Biochemist: The target is a bacterial molybdopterin synthase sulfur carrier subunit, and the binder is an antibody Fv.

Target: MEVFLSGSLVDSLNGLTSVEVEAKTIRELLTRLIDRYPRLEDHLEEGIAVAIDGTIIRDDWETPIPVGSEVFLFPRIIGG

Starting design: VH: DVQLQESGPGLVKPSQSLSLTCSVTGYSIVEFVAWNWIRQFPGNKLEWMGYIRASGLTVYNPSLKNRVSITRDTSKNQFFLKLNSVTAEDTARYYCTRYRSSHDYWGQGTLVTVSA VL: DIVMTQSQKFMSTSVGDRVSITCKASQNIKNYLAWYQQKPGQSPKLLIYSASNRATGVPDRFTGSGSGTDFTLTINNMKSEDLADYFCQQDDDGLSTFGAGTKLELK

Co-folded model of the target and the binder:
Amino acid sequence: MEVFLSGSLVDSLNGLTSVEVEAKTIRELLTRLIDRYPRLEDHLEEGIAVAIDGTIIRDDWETPIPVGSEVFLFPRIIGG
Amino acid sequence: DVQLQESGPGLVKPSQSLSLTCSVTGYSIVEFVAWNWIRQFPGNKLEWMGYIRASGLTVYNPSLKNRVSITRDTSKNQFFLKLNSVTAEDTARYYCTRYRSSHDYWGQGTLVTVSA
Amino acid sequence: DIVMTQSQKFMSTSVGDRVSITCKASQNIKNYLAWYQQKPGQSPKLLIYSASNRATGVPDRFTGSGSGTDFTLTINNMKSEDLADYFCQQDDDGLSTFGAGTKLELK
Repeated sequence: MEVFLSGSLVDSLNGLTSVEVEAKTIRELLTRLIDRYPRLEDHLEEGIAVAIDGTIIRDDWETPIPVGSEVFLFPRIIGG
Repeated sequence: DVQLQESGPGLVKPSQSLSLTCSVTGYSIVEFVAWNWIRQFPGNKLEWMGYIRASGLTVYNPSLKNRVSITRDTSKNQFFLKLNSVTAEDTARYYCTRYRSSHDYWGQGTLVTVSA
Repeated sequence: DIVMTQSQKFMSTSVGDRVSITCKASQNIKNYLAWYQQKPGQSPKLLIYSASNRATGVPDRFTGSGSGTDFTLTINNMKSEDLADYFCQQDDDGLSTFGAGTKLELK
């Protein structure tokens, strides 16, 4: 599937705003993206938010990604 | 609280294999980080040898000509270096490290001498 | 292979001085450069990551600058505990390489 990235995450992909990757869960997605783009790991402490078909998934990395989903990654918004 | 400690034989004969263990405490080696082997030669030159990531993906320095392998035992929270067909030029201090952009952790290093 | 060149192997300095150590990459590595300090008998310690960001616990007298191919580590107000070897490292393509190091010595 095509995964879209925004904000400071784009710096980890040398300016690419989307990548093609196959994954069944959010954990698998992040693992495969970090294996390909190691700089994404730098953002884990700040937080990476994931949206699947417009729904933001908080805190459950075992969430399945349905076939044909639109997946979006962006920096987690911090209230502090 | 994260500690890395290298262990293994300090003397290896030429043509044999060098095998080292990195024991990790205070952090799980299956979290999203890269676990590296780096060596320092006499004269202080540093060489990155390779890493293993949380996924089990390994990446090796091509200059080592496929002599290197890195493996792990997740139940013991350890990762390993094997370097085949060693020569005197492999004499170095071997470090295991955890890489993270704002933080790094290094073991104290273990000296390995390759001598007949 | 990306070659990292530290043109000065040794630098003589005095306490209180401003010291600049240079590192040149054989190709554009953007800002994917780190600086390490190594004191005698110790493991290397990260000082600067991403060319200009200080690692946790590093005093503000250490600053990194540069991008692309030319990078500089600057120590303002040199202290005796800053006498060490300094190494640059690139990590642009996942295949890490180090400079040969620069040793700071007292005059």

Numbering runs sequentially along each chain; residues marked VH or VL are the antibody's, and the rest are the target's. How does this design sit?

Structural biologist: It has no reliably predicted position on the target. All the structures and binding effects we discuss are computed, not measured.

Biochemist: The first candidate has VH L57→Y in CDR-H2 and VH S102→A in CDR-H3. What happens?

Structural biologist: It is a poorer predicted binder. Neither version docks convincingly, so contacts cannot explain why. The starting design remains the running best.

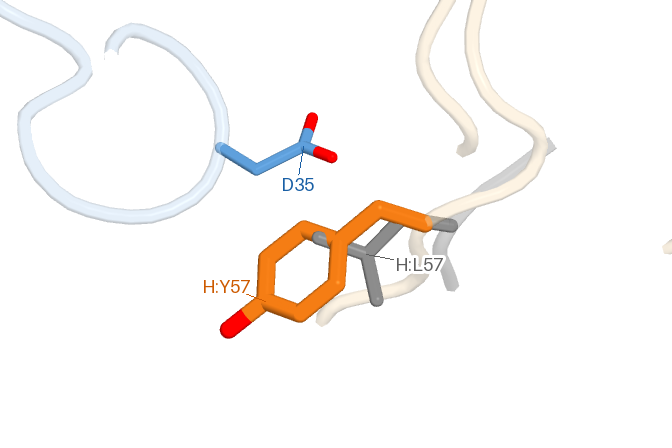
VH L57→Y near target D35, with the old side chain gray, the new one orange and target residues blue. Dashes in these pictures mark polar contacts in a single prediction; the text goes by what most predictions agree on, which may be fewer bonds.

Biochemist: And VH L57→Y with VH V33→A in CDR-H1 and VH H103→R in CDR-H3?

Structural biologist: The modelled interaction gets stronger, making this the running best. A defined pose appears: the VH A33 backbone hydrogen-bonds to target E41, and VH Y57 rests against D35, both on the target's helical surface. VH R103 has no stable partner. The three share the credit.

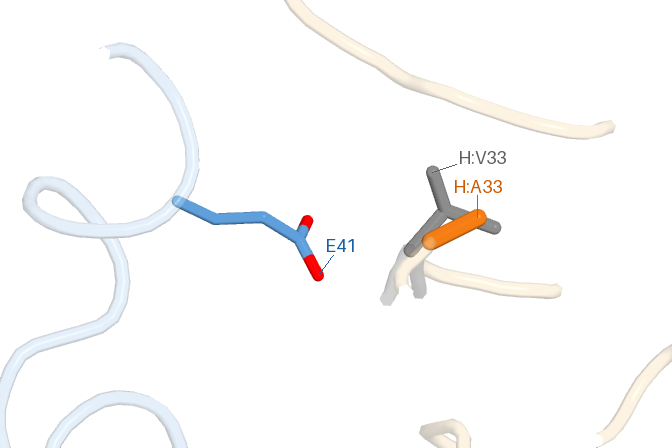
VH V33→A beside target E41.

Biochemist: What about VH F32→Y in CDR-H1 with VH Y51→K in CDR-H2?

Structural biologist: That is predicted to be very harmful, and the pose becomes uncertain. VH F32 nestles among target L30, T31, I34, L44 and W61, a largely hydrophobic patch that may not accommodate a hydroxyl. VH Y51 only grazes P38, but lysine could disturb the antibody's own packing.

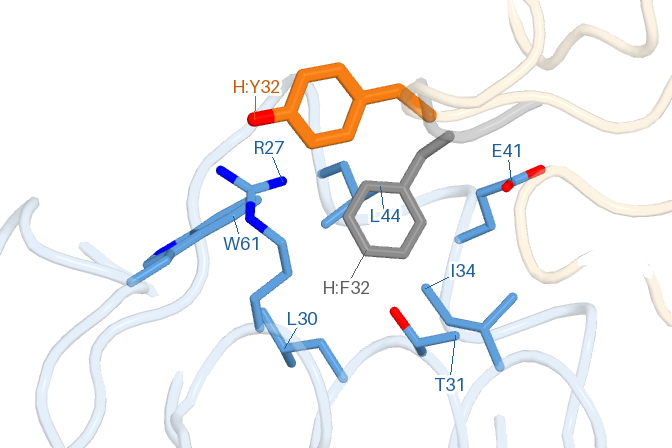
VH F32→Y overlaid on the earlier pose, among target R27, L30, T31, I34, E41, L44 and W61.

Biochemist: Suppose we combine VH E31→Y, VH S55→L, VL K30→H and VL S50→V?

Structural biologist: We get a much poorer predicted binder with no dependable placement. In the running best, VH S55 hydrogen-bonds to target D35 and VL K30 to N14, while VH E31 and VL S50 brush R27 and R39 respectively. Leucine cannot replace serine's hydrogen bond, one plausible cause among several.

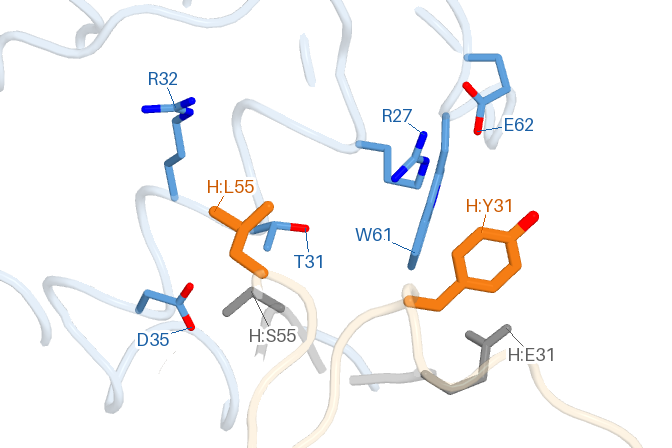
VH S55→L and VH E31→Y, with target residues including R27, T31 and D35.

Biochemist: How about VH Y57→G with VH R100→N in CDR-H3?

Structural biologist: The modelled interaction gets far weaker, and the docking turns unreliable. Glycine removes the ring lying against target D35. VH R100 only skims L44 and E45, though its charge may suit that acidic neighborhood.

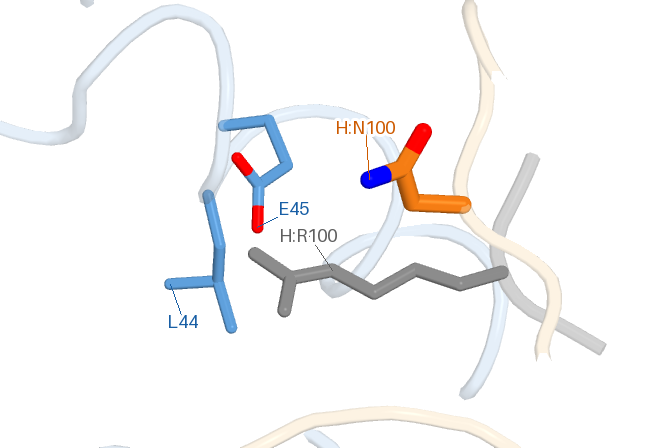
VH R100→N near target L44 and E45.

Biochemist: And VH R53→Y in CDR-H2 with VL Y32→W in CDR-L1?

Structural biologist: The pair is predicted to be severely harmful, leaving no clear pose. VH R53 lies against target I34 and forms a salt bridge with E41, which tyrosine cannot do. Tryptophan may also be too bulky where VL Y32 meets R39.

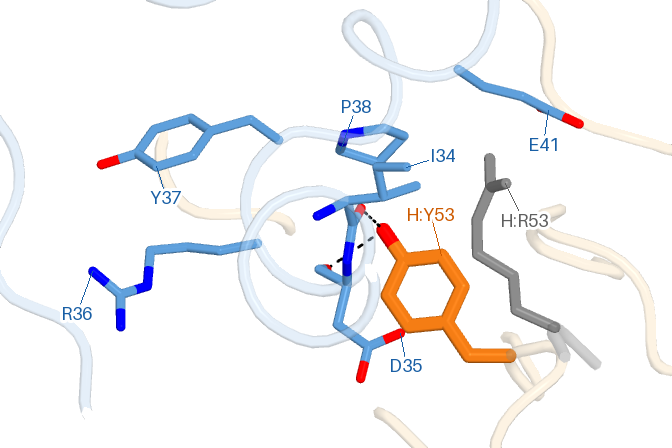
VH R53→Y among target I34, D35, P38 and E41.

Biochemist: What do VH D104→T in CDR-H3 and VL Y32→F do?

Structural biologist: They give a better predicted binder, our new running best. VL F32 keeps the ring against target R39, and VH S101 goes from touching D42 to hydrogen-bonding with it. VH 104 has no lasting target contact either way, though shedding a negative charge might help opposite an acidic surface.

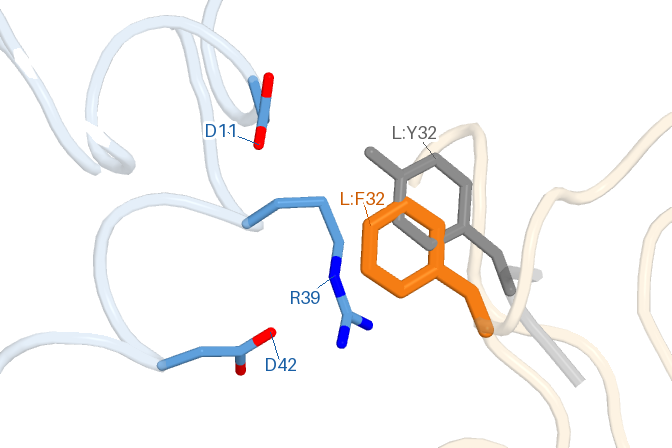
VL Y32→F with target D11, R39 and D42.

Biochemist: Take VH Y57→G, VH Y99→W and VH R100→L, plus VL D91→S in CDR-L3.

Structural biologist: The modelled interaction gets much weaker. VH G57 loses touch with target D35, and VH W99 gives up tyrosine's hydrogen bond to R39, merely grazing E41. VH L100 lies against E41 and E45 but lacks arginine's salt bridge to E45. VL S91 still hydrogen-bonds to R39, without aspartate's charge pairing. Any of these losses could matter.

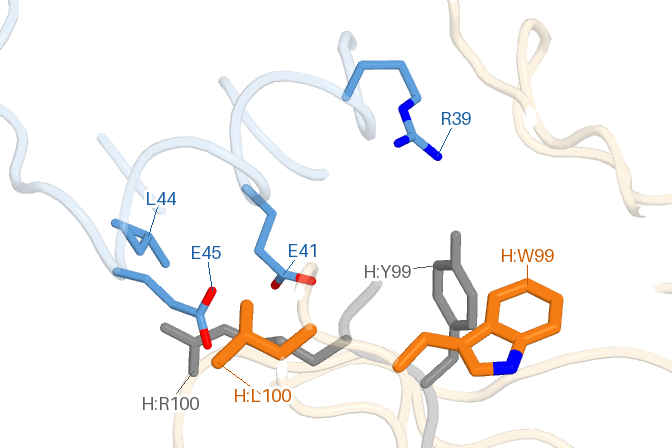
VH R100→L and VH Y99→W near target R39, E41, L44 and E45.

Biochemist: What about VH S102→A with VL D92→Y?

Structural biologist: That is predicted to be harmful. Alanine lacks the hydroxyl that bonds VH S102 to target E45, and VL Y92 loses aspartate's light touch on R39. A new salt bridge between VH E31 and R27 apparently doesn't compensate.

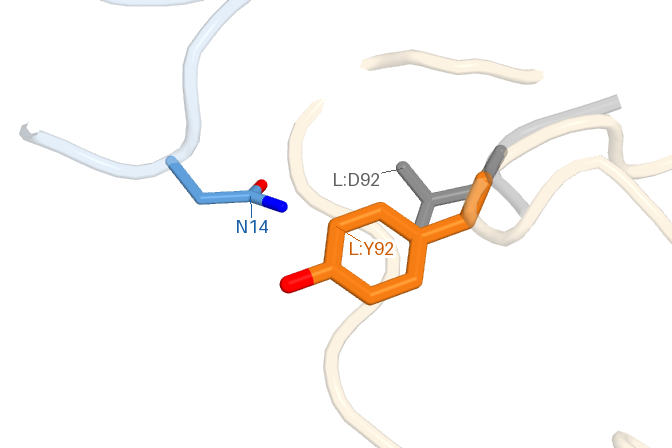
VL D92→Y near target N14.

Biochemist: And VH F32→N, VH Y51→F, VH Y57→S and VL F32→E together?

Structural biologist: This is a far poorer predicted binder, with no trustworthy pose. Rings disappear from the hydrophobic patch and from beside target D35 and R39. Asparagine seems ill suited to that patch, but the blame cannot be apportioned.

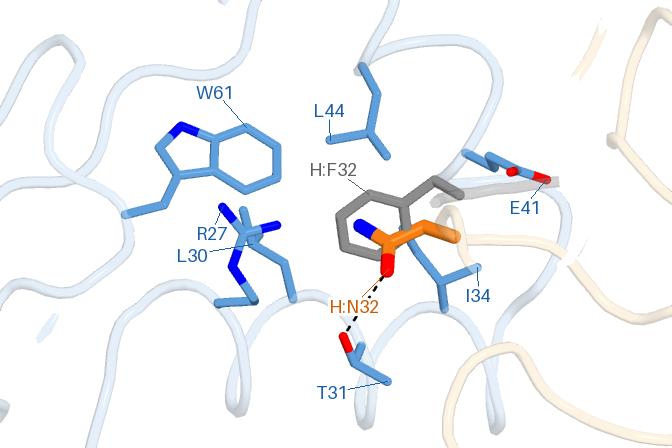
VH F32→N among target L30, T31, I34, L44 and W61.

Biochemist: How do VH S101→Y, VL F32→Y and VL D92→Y fare?

Structural biologist: Together they are predicted to be harmless but no real help, so the running best stands. VH Y101 trades serine's hydrogen bond to target D42 for packing against D42 and E45, while VH Y99 gains a hydrogen bond to D42. Both VL positions meet R39 much as before.

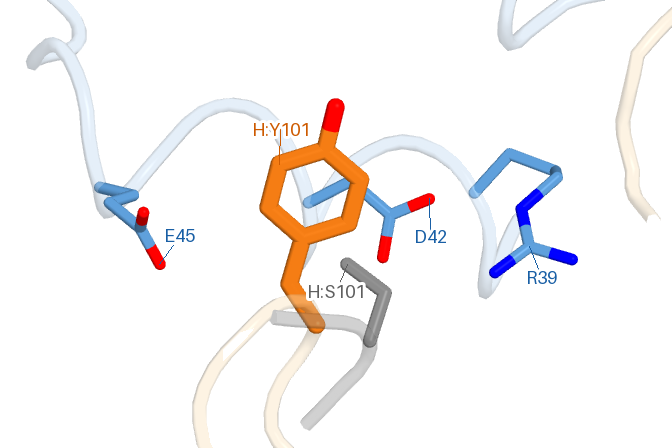
VH S101→Y with target R39, D42 and E45.

Biochemist: And VL D92→Y alone?

Structural biologist: The modelled interaction gets weaker. Either residue just brushes target R39, so the contacts say little. Losing a negative charge near that arginine may be the cost.

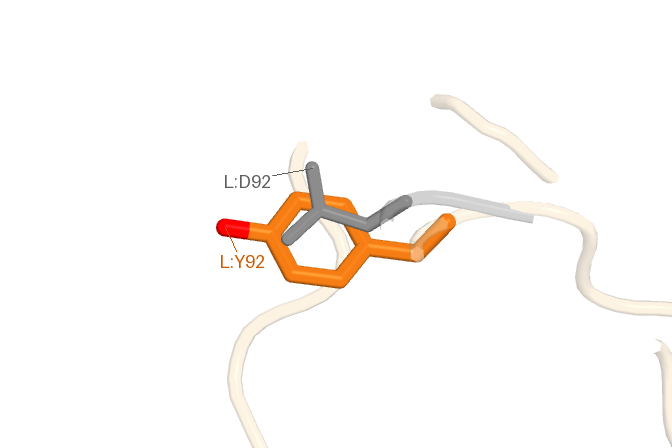
VL D92→Y, with no target residue near enough to draw.

Biochemist: What of VH Y51→E with VL F32→I?

Structural biologist: They are predicted to be very harmful, and the placement becomes doubtful. Isoleucine offers target R39 no flat aromatic face, and glutamate, replacing the ring by P38, adds negative charge toward an acidic surface. Either could be responsible.

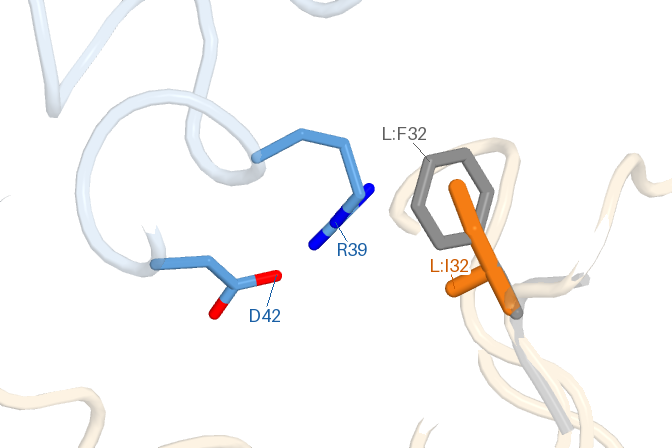
VL F32→I near target R39 and D42.

Biochemist: And the single substitution VH Y57→E?

Structural biologist: It makes a poorer predicted binder. Glutamate still touches target D35, but puts two negative charges together, and they probably repel. VH S102 also loses its hydrogen bond to E45.

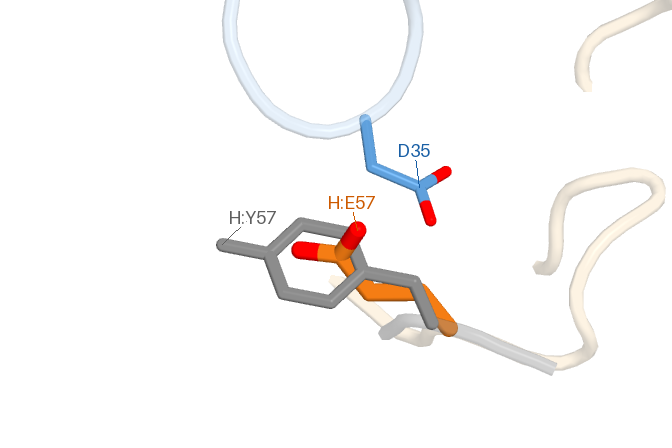
VH Y57→E beside target D35.

Biochemist: What about just VH S101→Y and VL F32→Y?

Structural biologist: The modelled interaction gets stronger, and this becomes the running best. VH Y101 again spreads across target D42 and E45, probably covering more surface than serine, and VH Y99 hydrogen-bonds to D42. The restored VL Y32 stays against R39. Comparison with the earlier trio suggests VL D92→Y cancels this pair's benefit.

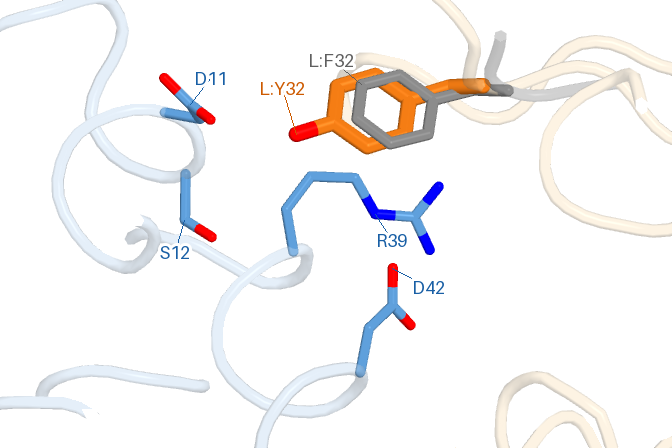
VL F32→Y with target D11, S12, R39 and D42.

Biochemist: And VH R100→Y with VL D93→E in CDR-L3?

Structural biologist: That is a much poorer predicted binder. VH R100 lies against target E41 and L44, whereas tyrosine finds no steady hold, although VH R103 gains a salt bridge to E45. VL 93 stays clear of the target either way, so suspicion falls on the lost arginine.

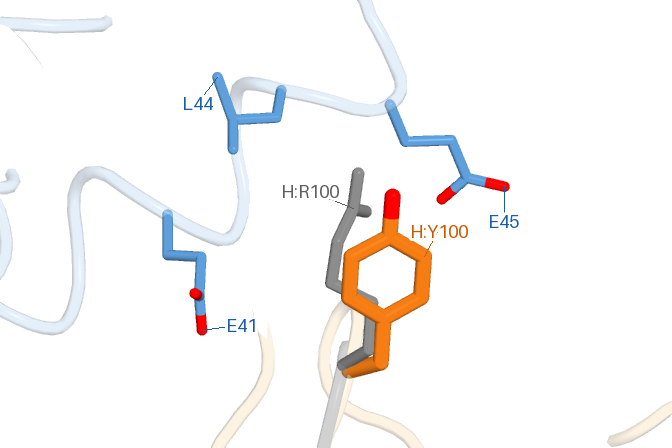
VH R100→Y near target E41, L44 and E45.

Biochemist: Suppose we make VH Y99→H, VL A55→H in CDR-L2, VL D91→S and VL D92→Y?

Structural biologist: The set is predicted to be helpful and becomes the running best. VH H99 loses tyrosine's hydrogen bonds to target R39 and D42, and VL S91 gives up aspartate's contacts with R39, salt bridge included. Instead, VL Y92 packs against R39 and hydrogen-bonds to it through the backbone. VH S102 now bonds to D42, VH Y101 shifts from D42 toward L44, and VH R100 releases E41 and L44. VL H55 has no stable contact. The value of VL Y92 seems to depend on its companions.

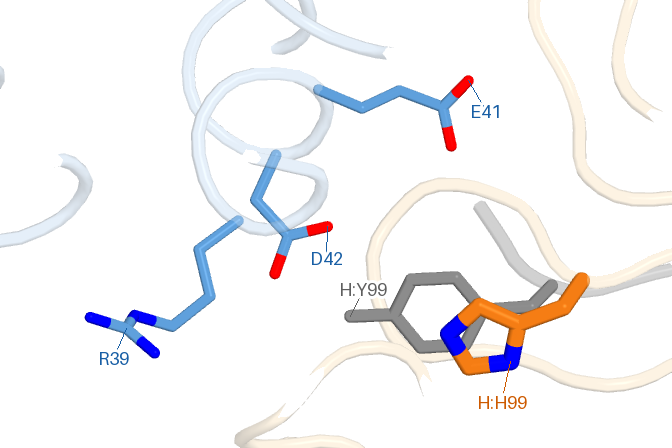
VH Y99→H with target R39, E41 and D42.

Biochemist: What does VH A54→N in CDR-H2 do?

Structural biologist: It yields a better predicted binder and is kept. Asparagine only grazes target T31, where alanine has no steady contact, so the benefit may be indirect. Neighboring VH R53 leaves I34 and adds a salt bridge to D35, while a backbone hydrogen bond to E41 passes from VH A33 to VH Y101.

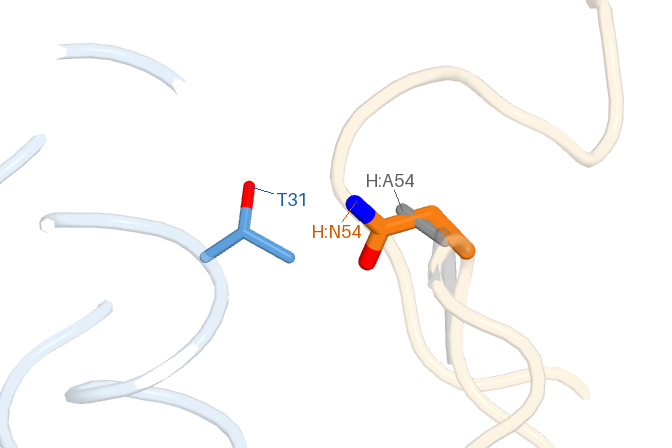
VH A54→N near target T31.

Biochemist: Which design is best overall?

Structural biologist: That last candidate, a far better predicted binder than the start, with a confidently modelled interface. It carries VH V33→A, A54→N, L57→Y, Y99→H, S101→Y, H103→R and D104→T, plus VL A55→H, D91→S and D92→Y.

Final design: VH: DVQLQESGPGLVKPSQSLSLTCSVTGYSIVEFAAWNWIRQFPGNKLEWMGYIRNSGYTVYNPSLKNRVSITRDTSKNQFFLKLNSVTAEDTARYYCTRHRYSRTYWGQGTLVTVSA VL: DIVMTQSQKFMSTSVGDRVSITCKASQNIKNYLAWYQQKPGQSPKLLIYSASNRHTGVPDRFTGSGSGTDFTLTINNMKSEDLADYFCQQSYDGLSTFGAGTKLELK

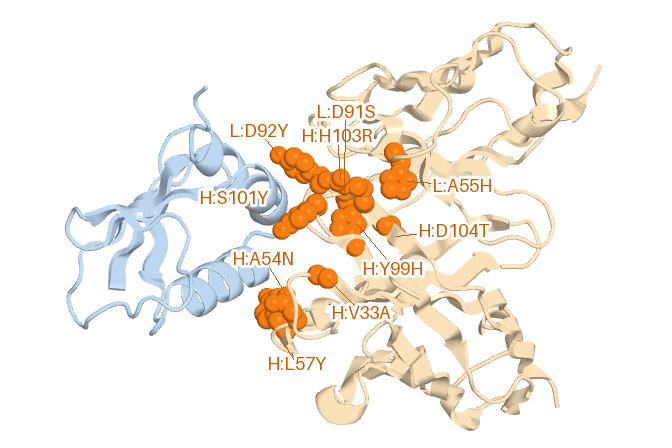
The whole final complex, with the target pale blue, the binder pale orange and side chains that differ from the start as orange spheres.

Biochemist: So what does this target want?

Structural biologist: The predictions favor a hydrophobic anchor with positive and polar groups alongside. Phenylalanine at VH 32 covers target L30, T31, I34, L44 and W61. Arginine at VH 53 bridges D35 and E41, with serine at VH 55 hydrogen-bonding to D35 and tyrosine at VH 57 lying against it. In CDR-H3, VH Y101 covers E41 and E45, VH S102 hydrogen-bonds to D42, and VH R103 pairs with E45. Target R39 takes aromatic rings at VL 32 and, in this final setting, VL 92, though VL K30 leaves a like charge nearby.

The predictions argue against an acid at VH 57, and against tyrosine at VL 92 without its companion substitutions. More tentatively, since these changes come only in groups, they disfavor replacing VH F32, VH Y51, VH R53, VH S55 or VH R100, removing the VH S102 hydroxyl, shrinking VH Y57, or putting anything but tyrosine or phenylalanine at VL 32.